Residue substitutions in a minibinder against an ErfK/YbiS/YcfS/YnhG family protein

The target was an ErfK/YbiS/YcfS/YnhG family protein from Pseudomonadota.

Target sequence: MFRPALVLVLSAAPVAGQAAPDLAPPEQRATRIHVDKSDRRMTLYRGDEAIARYAVRLGDAPHGHKQREGDERTPEGDYTINGRNPNSRFHLSLRISYPSATDRRRAREGGYPPGGDIMIHGGNAGYRAFDWTDGCIAVTNAEMDRVYALVPNGTPIHIDP

Starting binder sequence: DDDDDDDELVNSKGLSPALTKLLRAIAYAKRILDKSDKGEATKKQFKKAIRKTAKAIKYAEKYGDKTALEKHLLKLAKKYHKKIKKAYAAQ

A model of the two together, with the target as the first chain:
Amino acid sequence: MFRPALVLVLSAAPVAGQAAPDLAPPEQRATRIHVDKSDRRMTLYRGDEAIARYAVRLGDAPHGHKQREGDERTPEGDYTINGRNPNSRFHLSLRISYPSATDRRRAREGGYPPGGDIMIHGGNAGYRAFDWTDGCIAVTNAEMDRVYALVPNGTPIHIDP
Amino acid sequence: DDDDDDDELVNSKGLSPALTKLLRAIAYAKRILDKSDKGEATKKQFKKAIRKTAKAIKYAEKYGDKTALEKHLLKLAKKYHKKIKKAYAAQ
């Protein structure tokens, strides 16, 4: 499946200071995302070029791959961005495709639901003292404006420990 | 001792008073729990962490702005308040 024409990026709601950012022209967009959990860093790449780097905050239990709903861990592994929400309670959000089929099987074997609703979002208020989310990856609102503009649905994301 | 270490853990320039208190209390409680896991936390440090989390929770419930971030940090402060009390009781 190809990235759709992204005419939705040209949304009918460009309002000064209030509108979610439009997607950048295709040649300026990220082609993949890398998250290094141990370094608390998210890097946007275009091909092999790092085009942006952000300090992130993670789930309140930041070590290890997410195993079940409520464990407050941030997933590890390969996922895809599969949702864009301009009306997030945390400013803007991009959905990560957790849980995968493998995640669902692992959680079922453990007797628990896998959880879901793992996002990259804003709301990190410029403090960097500790991880605080339920498993999501948080940046500041200003940083999230840029991330949202550079990352279409379909963008692969790799999350390392 | 109520010292400036809490302020250094959280640089909260431009944050509301409720959000600042929540952040500082959570940061301190997490640090004391880490020390507790190593057998290095003192009774005074536990009492301070309990007091700071209780005060931040009470302040945020009374004076908070109810933003999504503040609601989330309030929940987290309550989590750490309970954890620090449990760790203290196990001394």

All structures here were predicted, and the binding outcomes were computed from them rather than measured.

Step 1. The starting binder received N11W+K30M+L76F. Its loop residue N11 had grazed target G126 and Y127, K30 in helix 2 had formed a salt bridge with target D60 and rested on F130, and L76 in helix 4 had lain against target W132. Together, the substitutions were a large predicted setback for binding and were dropped. No reliable bound arrangement emerged. Losing the salt bridge or adding bulk could have been responsible.

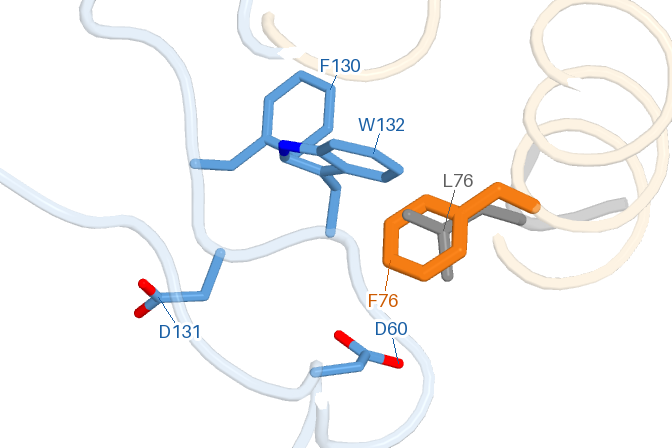
L76F near target D60, F130, D131 and W132, with the old side chain gray, the new one orange and target residues blue. The close-ups each come from a single predicted structure, whose polar contacts are dashed; only those that persist from model to model count as bonds in the text.

Step 2. I26F+K30M+L76Y replaced the starting binder's I26, which touched target F130 from helix 2, along with K30 and L76 again. The computed verdict was greatly reduced binding, so the starting design stayed. Again the binder could not be placed with confidence. Both steps had removed the charge at 30 and put a ring at 76, but neither separated these effects.

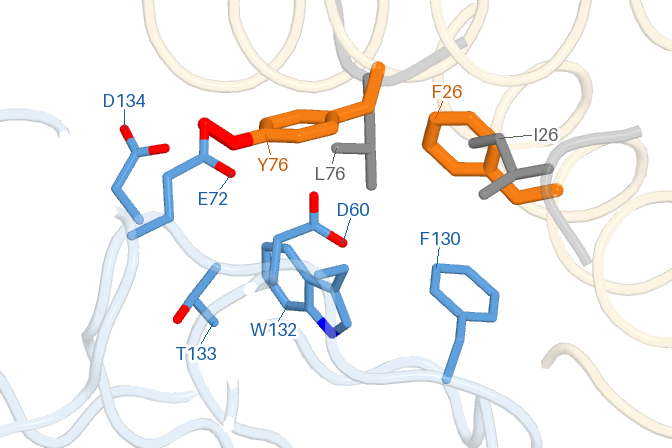
L76Y and I26F near target D60, F130 and W132.

Step 3. L73F altered a helix 4 leucine that had leaned on target W132. The variant was predicted to leave the binder better able to bind, and it became the best design so far. F73 reached target Y127 and F130 as well as W132, probably because a broad ring filled the space among these aromatics better. Binder L15 also met Y127, and N11 gained a backbone hydrogen bond with target G126.

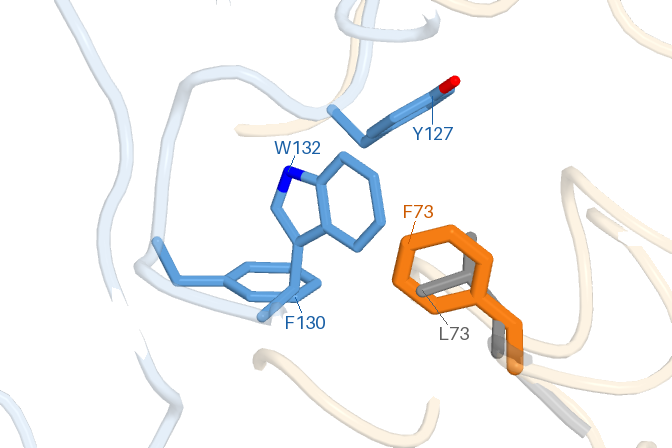
L73F among target Y127, F130 and W132.

Step 4. A68L enlarged a helix 4 alanine lying against target R89. Swapped into the best design so far, it impaired predicted binding and was discarded. L68 still touched R89, but binder L69 lost target W132 and F73 lost target F130. The extra bulk may have nudged the helix away from the aromatic patch.

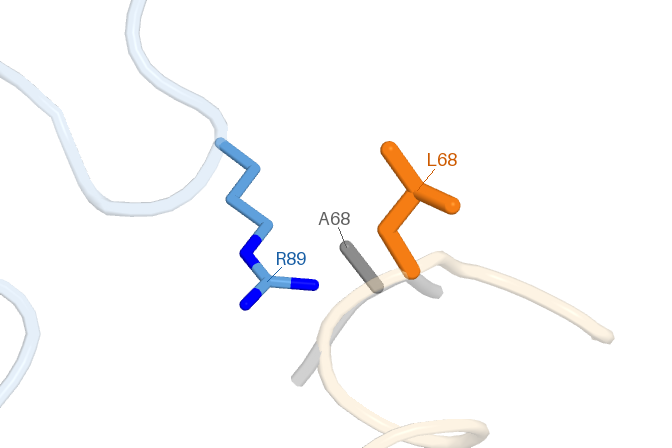
A68L beside target R89.

Step 5. L23A shortened a helix 2 side chain that had contacted target Y127 and F130. The prediction was of a probably better binder, and the substitution was carried forward with L73F. A23 kept only the Y127 contact, but binder L19 now reached Y127 too, and K30 gained a hydrogen bond to the backbone of target D131. A smaller residue apparently let the helix settle more favorably.

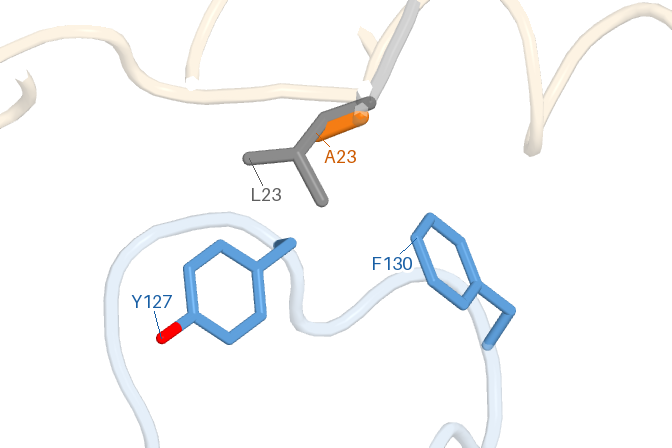
L23A beside target Y127 and F130.

Step 6. L15K put a charge in the binder's loop, where leucine had rested on target Y127. For this variant, the modelled interface bound worse, and L15 was retained. K15 touched target Y127 and A125 and hydrogen-bonded to the A125 backbone, but the bond between binder N11 and target G126 disappeared. The new bond seemingly did not repay that loss and the cost of a charge beside nonpolar surface.

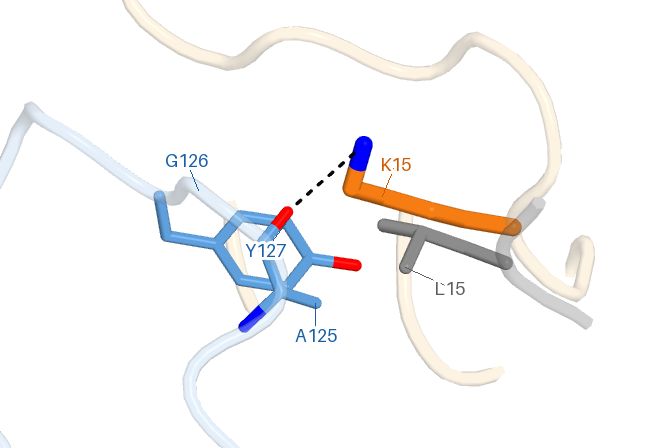
L15K near target A125, G126 and Y127.

Step 7. K75E reversed the charge of a helix 4 lysine paired with target D134. Introduced into this binder, it was a roughly neutral change for predicted binding and was not adopted. E75 made no lasting contact with the target. The salt bridge evidently contributed little, as is common for ion pairs exposed to water.

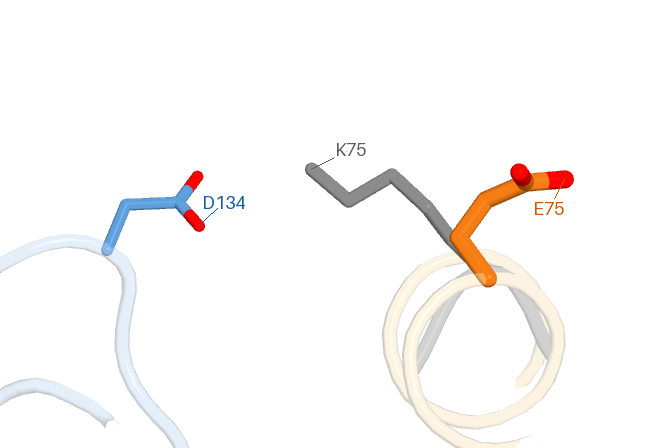
K75E near target D134.

Step 8. A23G+F73M+L76Q changed binder A23, which touched target Y127; F73, which touched Y127, F130 and W132; and L76, which touched D60 and W132. The computed verdict was sharply reduced binding, and none was kept. M73 retained its aromatic partners, but G23 and Q76 only skimmed the target, and binder N11 lost its bond to G126. Thinner nonpolar packing and a helix loosened by glycine were plausible causes, though inseparable here.

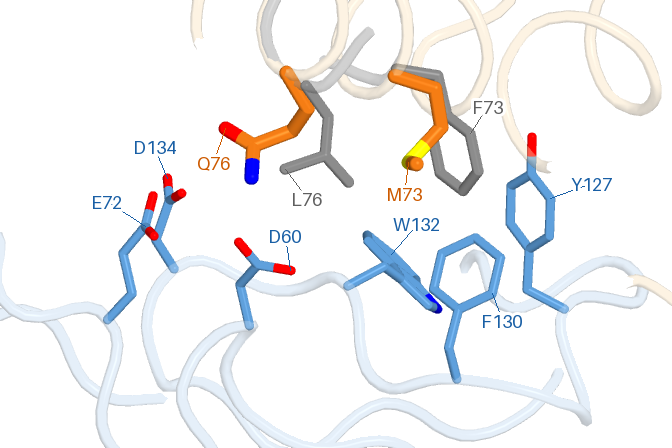
F73M and L76Q near target D60, Y127, F130 and W132.

Step 9. V10L lengthened a binder loop residue that sat against target Y127. The variant was expected to be far less able to bind and was rejected. L10 scarcely reached Y127, binder L19 and F73 lost that ring, and the N11 bond to target G126 vanished. Compact valine probably suited the fit around Y127 in a way that leucine could not.

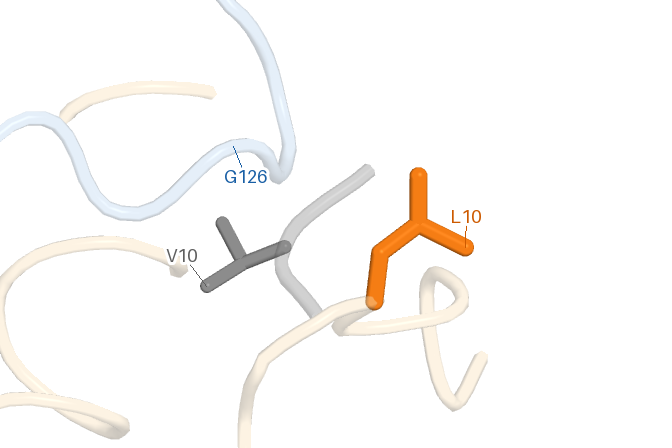
V10L near target G126, with the old binder overlaid on the new pose.

Step 10. K79R exchanged the helix 4 lysine that formed salt bridges with target D60 and E72. Swapped in, it weakened predicted binding, so lysine stayed. R79 preserved both bridges and lay against E72, while binder K30 lost its hydrogen bond to target D131. The bulkier guanidinium group may have disturbed the neighboring fit.

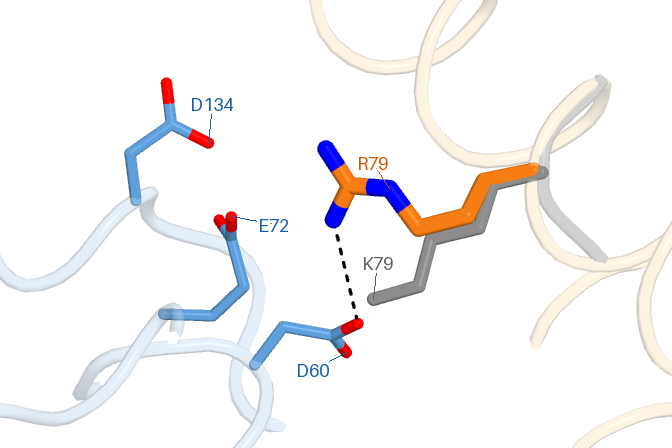
K79R near target D60, E72 and D134.

Step 11. K79I made the same partner of target D60 and E72 nonpolar. The prediction was of a probably much worse binder, and it was set aside. I79 had no stable target contact, binder L19 and A23 left target Y127, and K30 again lost its bond to D131. Taken with step 10, this suggested that the acidic site favored both positive charge and lysine's slender shape.

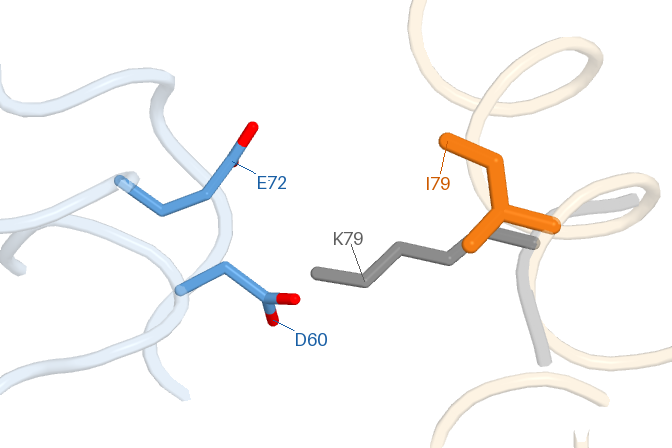
K79I near target D60 and E72.

Step 12. N11D+Y63K+K71E changed binder N11, whose backbone bonded to target G126, and two residues without steady target contacts, Y63 in a loop and K71 in helix 4. The modelled interface bound better, and all three joined L23A+L73F in the best design so far. D11 kept the backbone bond, K63 and E71 remained unengaged, and binder L69 gained contact with target G123. These contacts did little to explain the gain, and no single substitution could be credited.

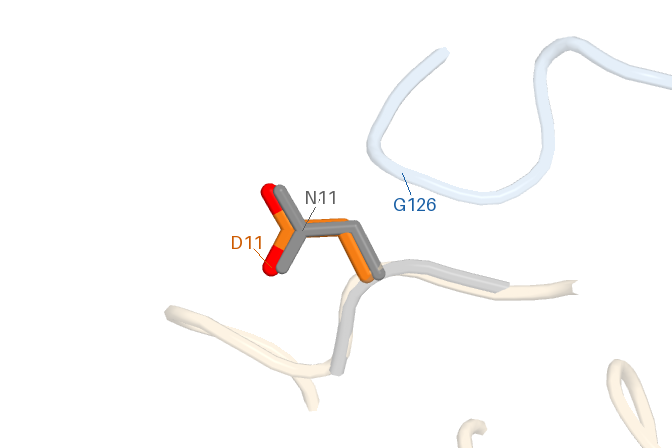
N11D beside target G126.

Step 13. V10L+L15I+L69F replaced two binder loop residues touching target Y127 and a helix 4 leucine touching target F90, G123 and W132. The combination was a large predicted setback for binding and was dropped. The binder shifted: L10 and I15 lost the target, F69 lay against Y127 and W132, and the hydrogen bonds to target G126 and D131 broke. V10L had been damaging alone and might have sufficed here.

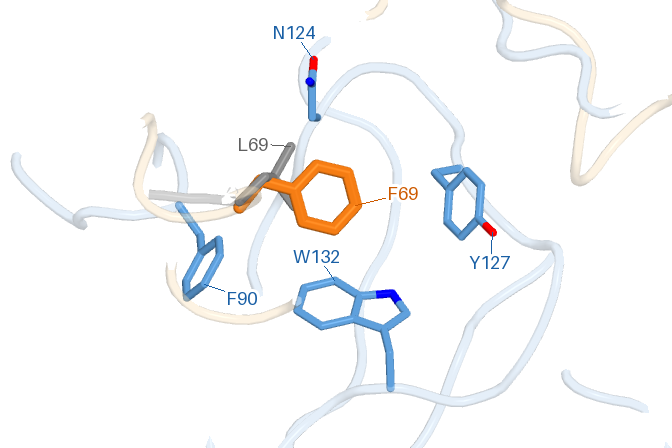
L69F near target F90, Y127 and W132, with the old binder overlaid on the new pose.

Step 14. K30Q+L76M+K79R altered binder K30, which engaged target D60, F130 and D131; L76, which touched W132; and K79, which paired with D60 and E72. The computed verdict was reduced binding, and the step 12 design stood. Q30 lost only the D60 salt bridge, M76 spread across D60, F130 and W132, and R79 kept its bridges, while binder K75 lost target D134. Since K79R alone had also been unfavorable, the other two substitutions could not be judged.

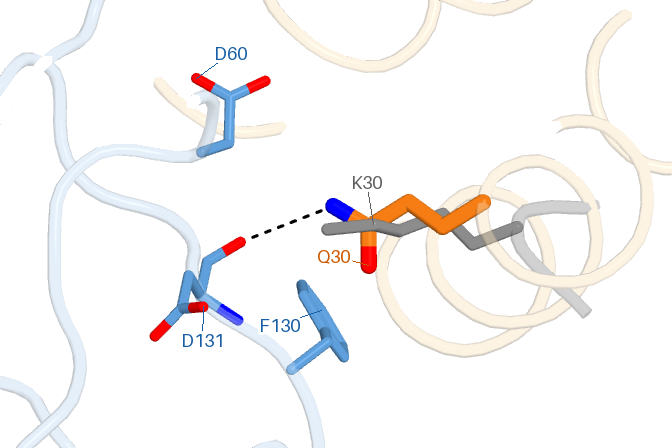
K30Q near target D60, F130 and D131.

Step 15. L9F+I26Q+L69F changed binder L9, which brushed target G126 and A129 from helix 1; I26, which rested on F130; and L69, which touched F90, G123 and W132. The variant was predicted to be much less able to bind and was not kept. F9 just grazed A129, Q26 lost F130, F69 lost W132, and binder D11 lost its bond to G126. Poorer coverage of the aromatics was a likely cause, although no substitution was isolated.

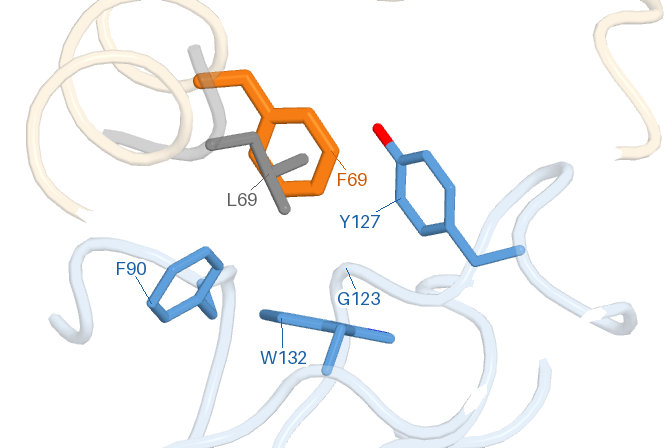
L69F near target F90, G123, Y127 and W132.

Step 16. A23W placed a large ring in helix 2, where alanine had touched target Y127. Swapped into the best design so far, it severely impaired predicted binding and was discarded. W23 met target A125 and F130 instead, binder L15 and L19 lost Y127, and the D11 bond to target G126 disappeared. As step 5 had suggested, this position seemed to have little room.

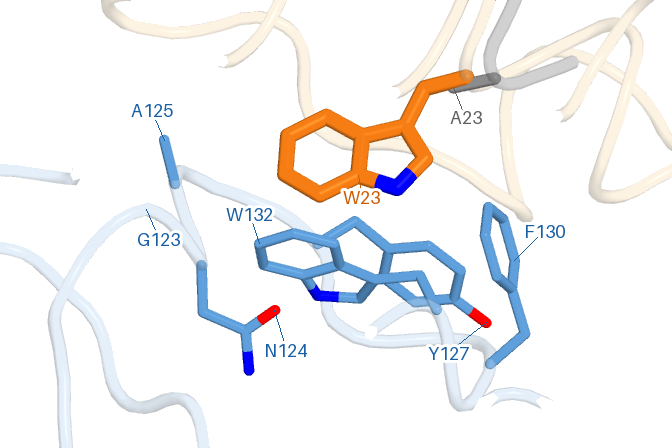
A23W near target A125, Y127 and F130.

Step 17. L9D introduced an acid in helix 1, where leucine had lightly touched target G126 and A129. The prediction was of a probably worse binder, so L9 stayed. D9 still grazed A129, while binder A68 gained target F90 and K30 lost its bond to target D131. These small changes offered no clear explanation.

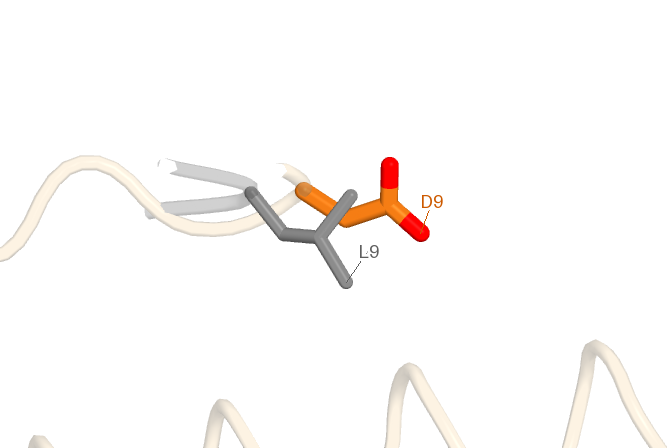
L9D, with no target residue near enough to be drawn.

The best design overall was that of step 12, carrying N11D+L23A+Y63K+K71E+L73F. It had a confidently modelled interface and was predicted to bind far better than the starting binder.

Final binder sequence: DDDDDDDELVDSKGLSPALTKLARAIAYAKRILDKSDKGEATKKQFKKAIRKTAKAIKYAEKKGDKTALEEHFLKLAKKYHKKIKKAYAAQ

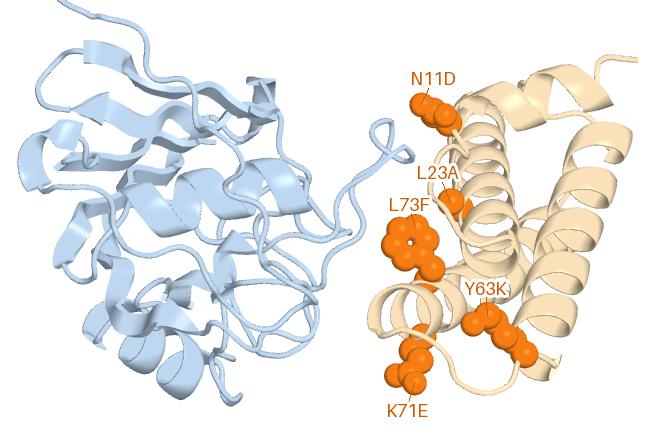
The final complex, with the target pale blue, the binder pale orange and the side chains that differ from the start as orange spheres.

The predictions favored a close nonpolar fit around the target's loop aromatics Y127, F130 and W132. On the binder, this meant phenylalanine at 73 to span them, small alanine at 23, and V10, L15 and L19 around Y127. Binder I26 and A27 covered F130, while L69, H72 and L76 lay against W132, with H72 also bonding to its backbone. Positions 26, 69 and 76 were varied only in combinations, so their preferences remained less certain.

Among polar contacts, the predictions favored lysine at binder position 79 facing target D60 and E72, and an undisturbed backbone bond from position 11 to target G126. Every design carried forward also kept binder K30 paired with D60, whereas the K75 bridge to target D134 appeared dispensable. They disfavored added bulk at binder positions 10, 23 and 68, aspartate at 9, lysine at 15, and either arginine or isoleucine at 79.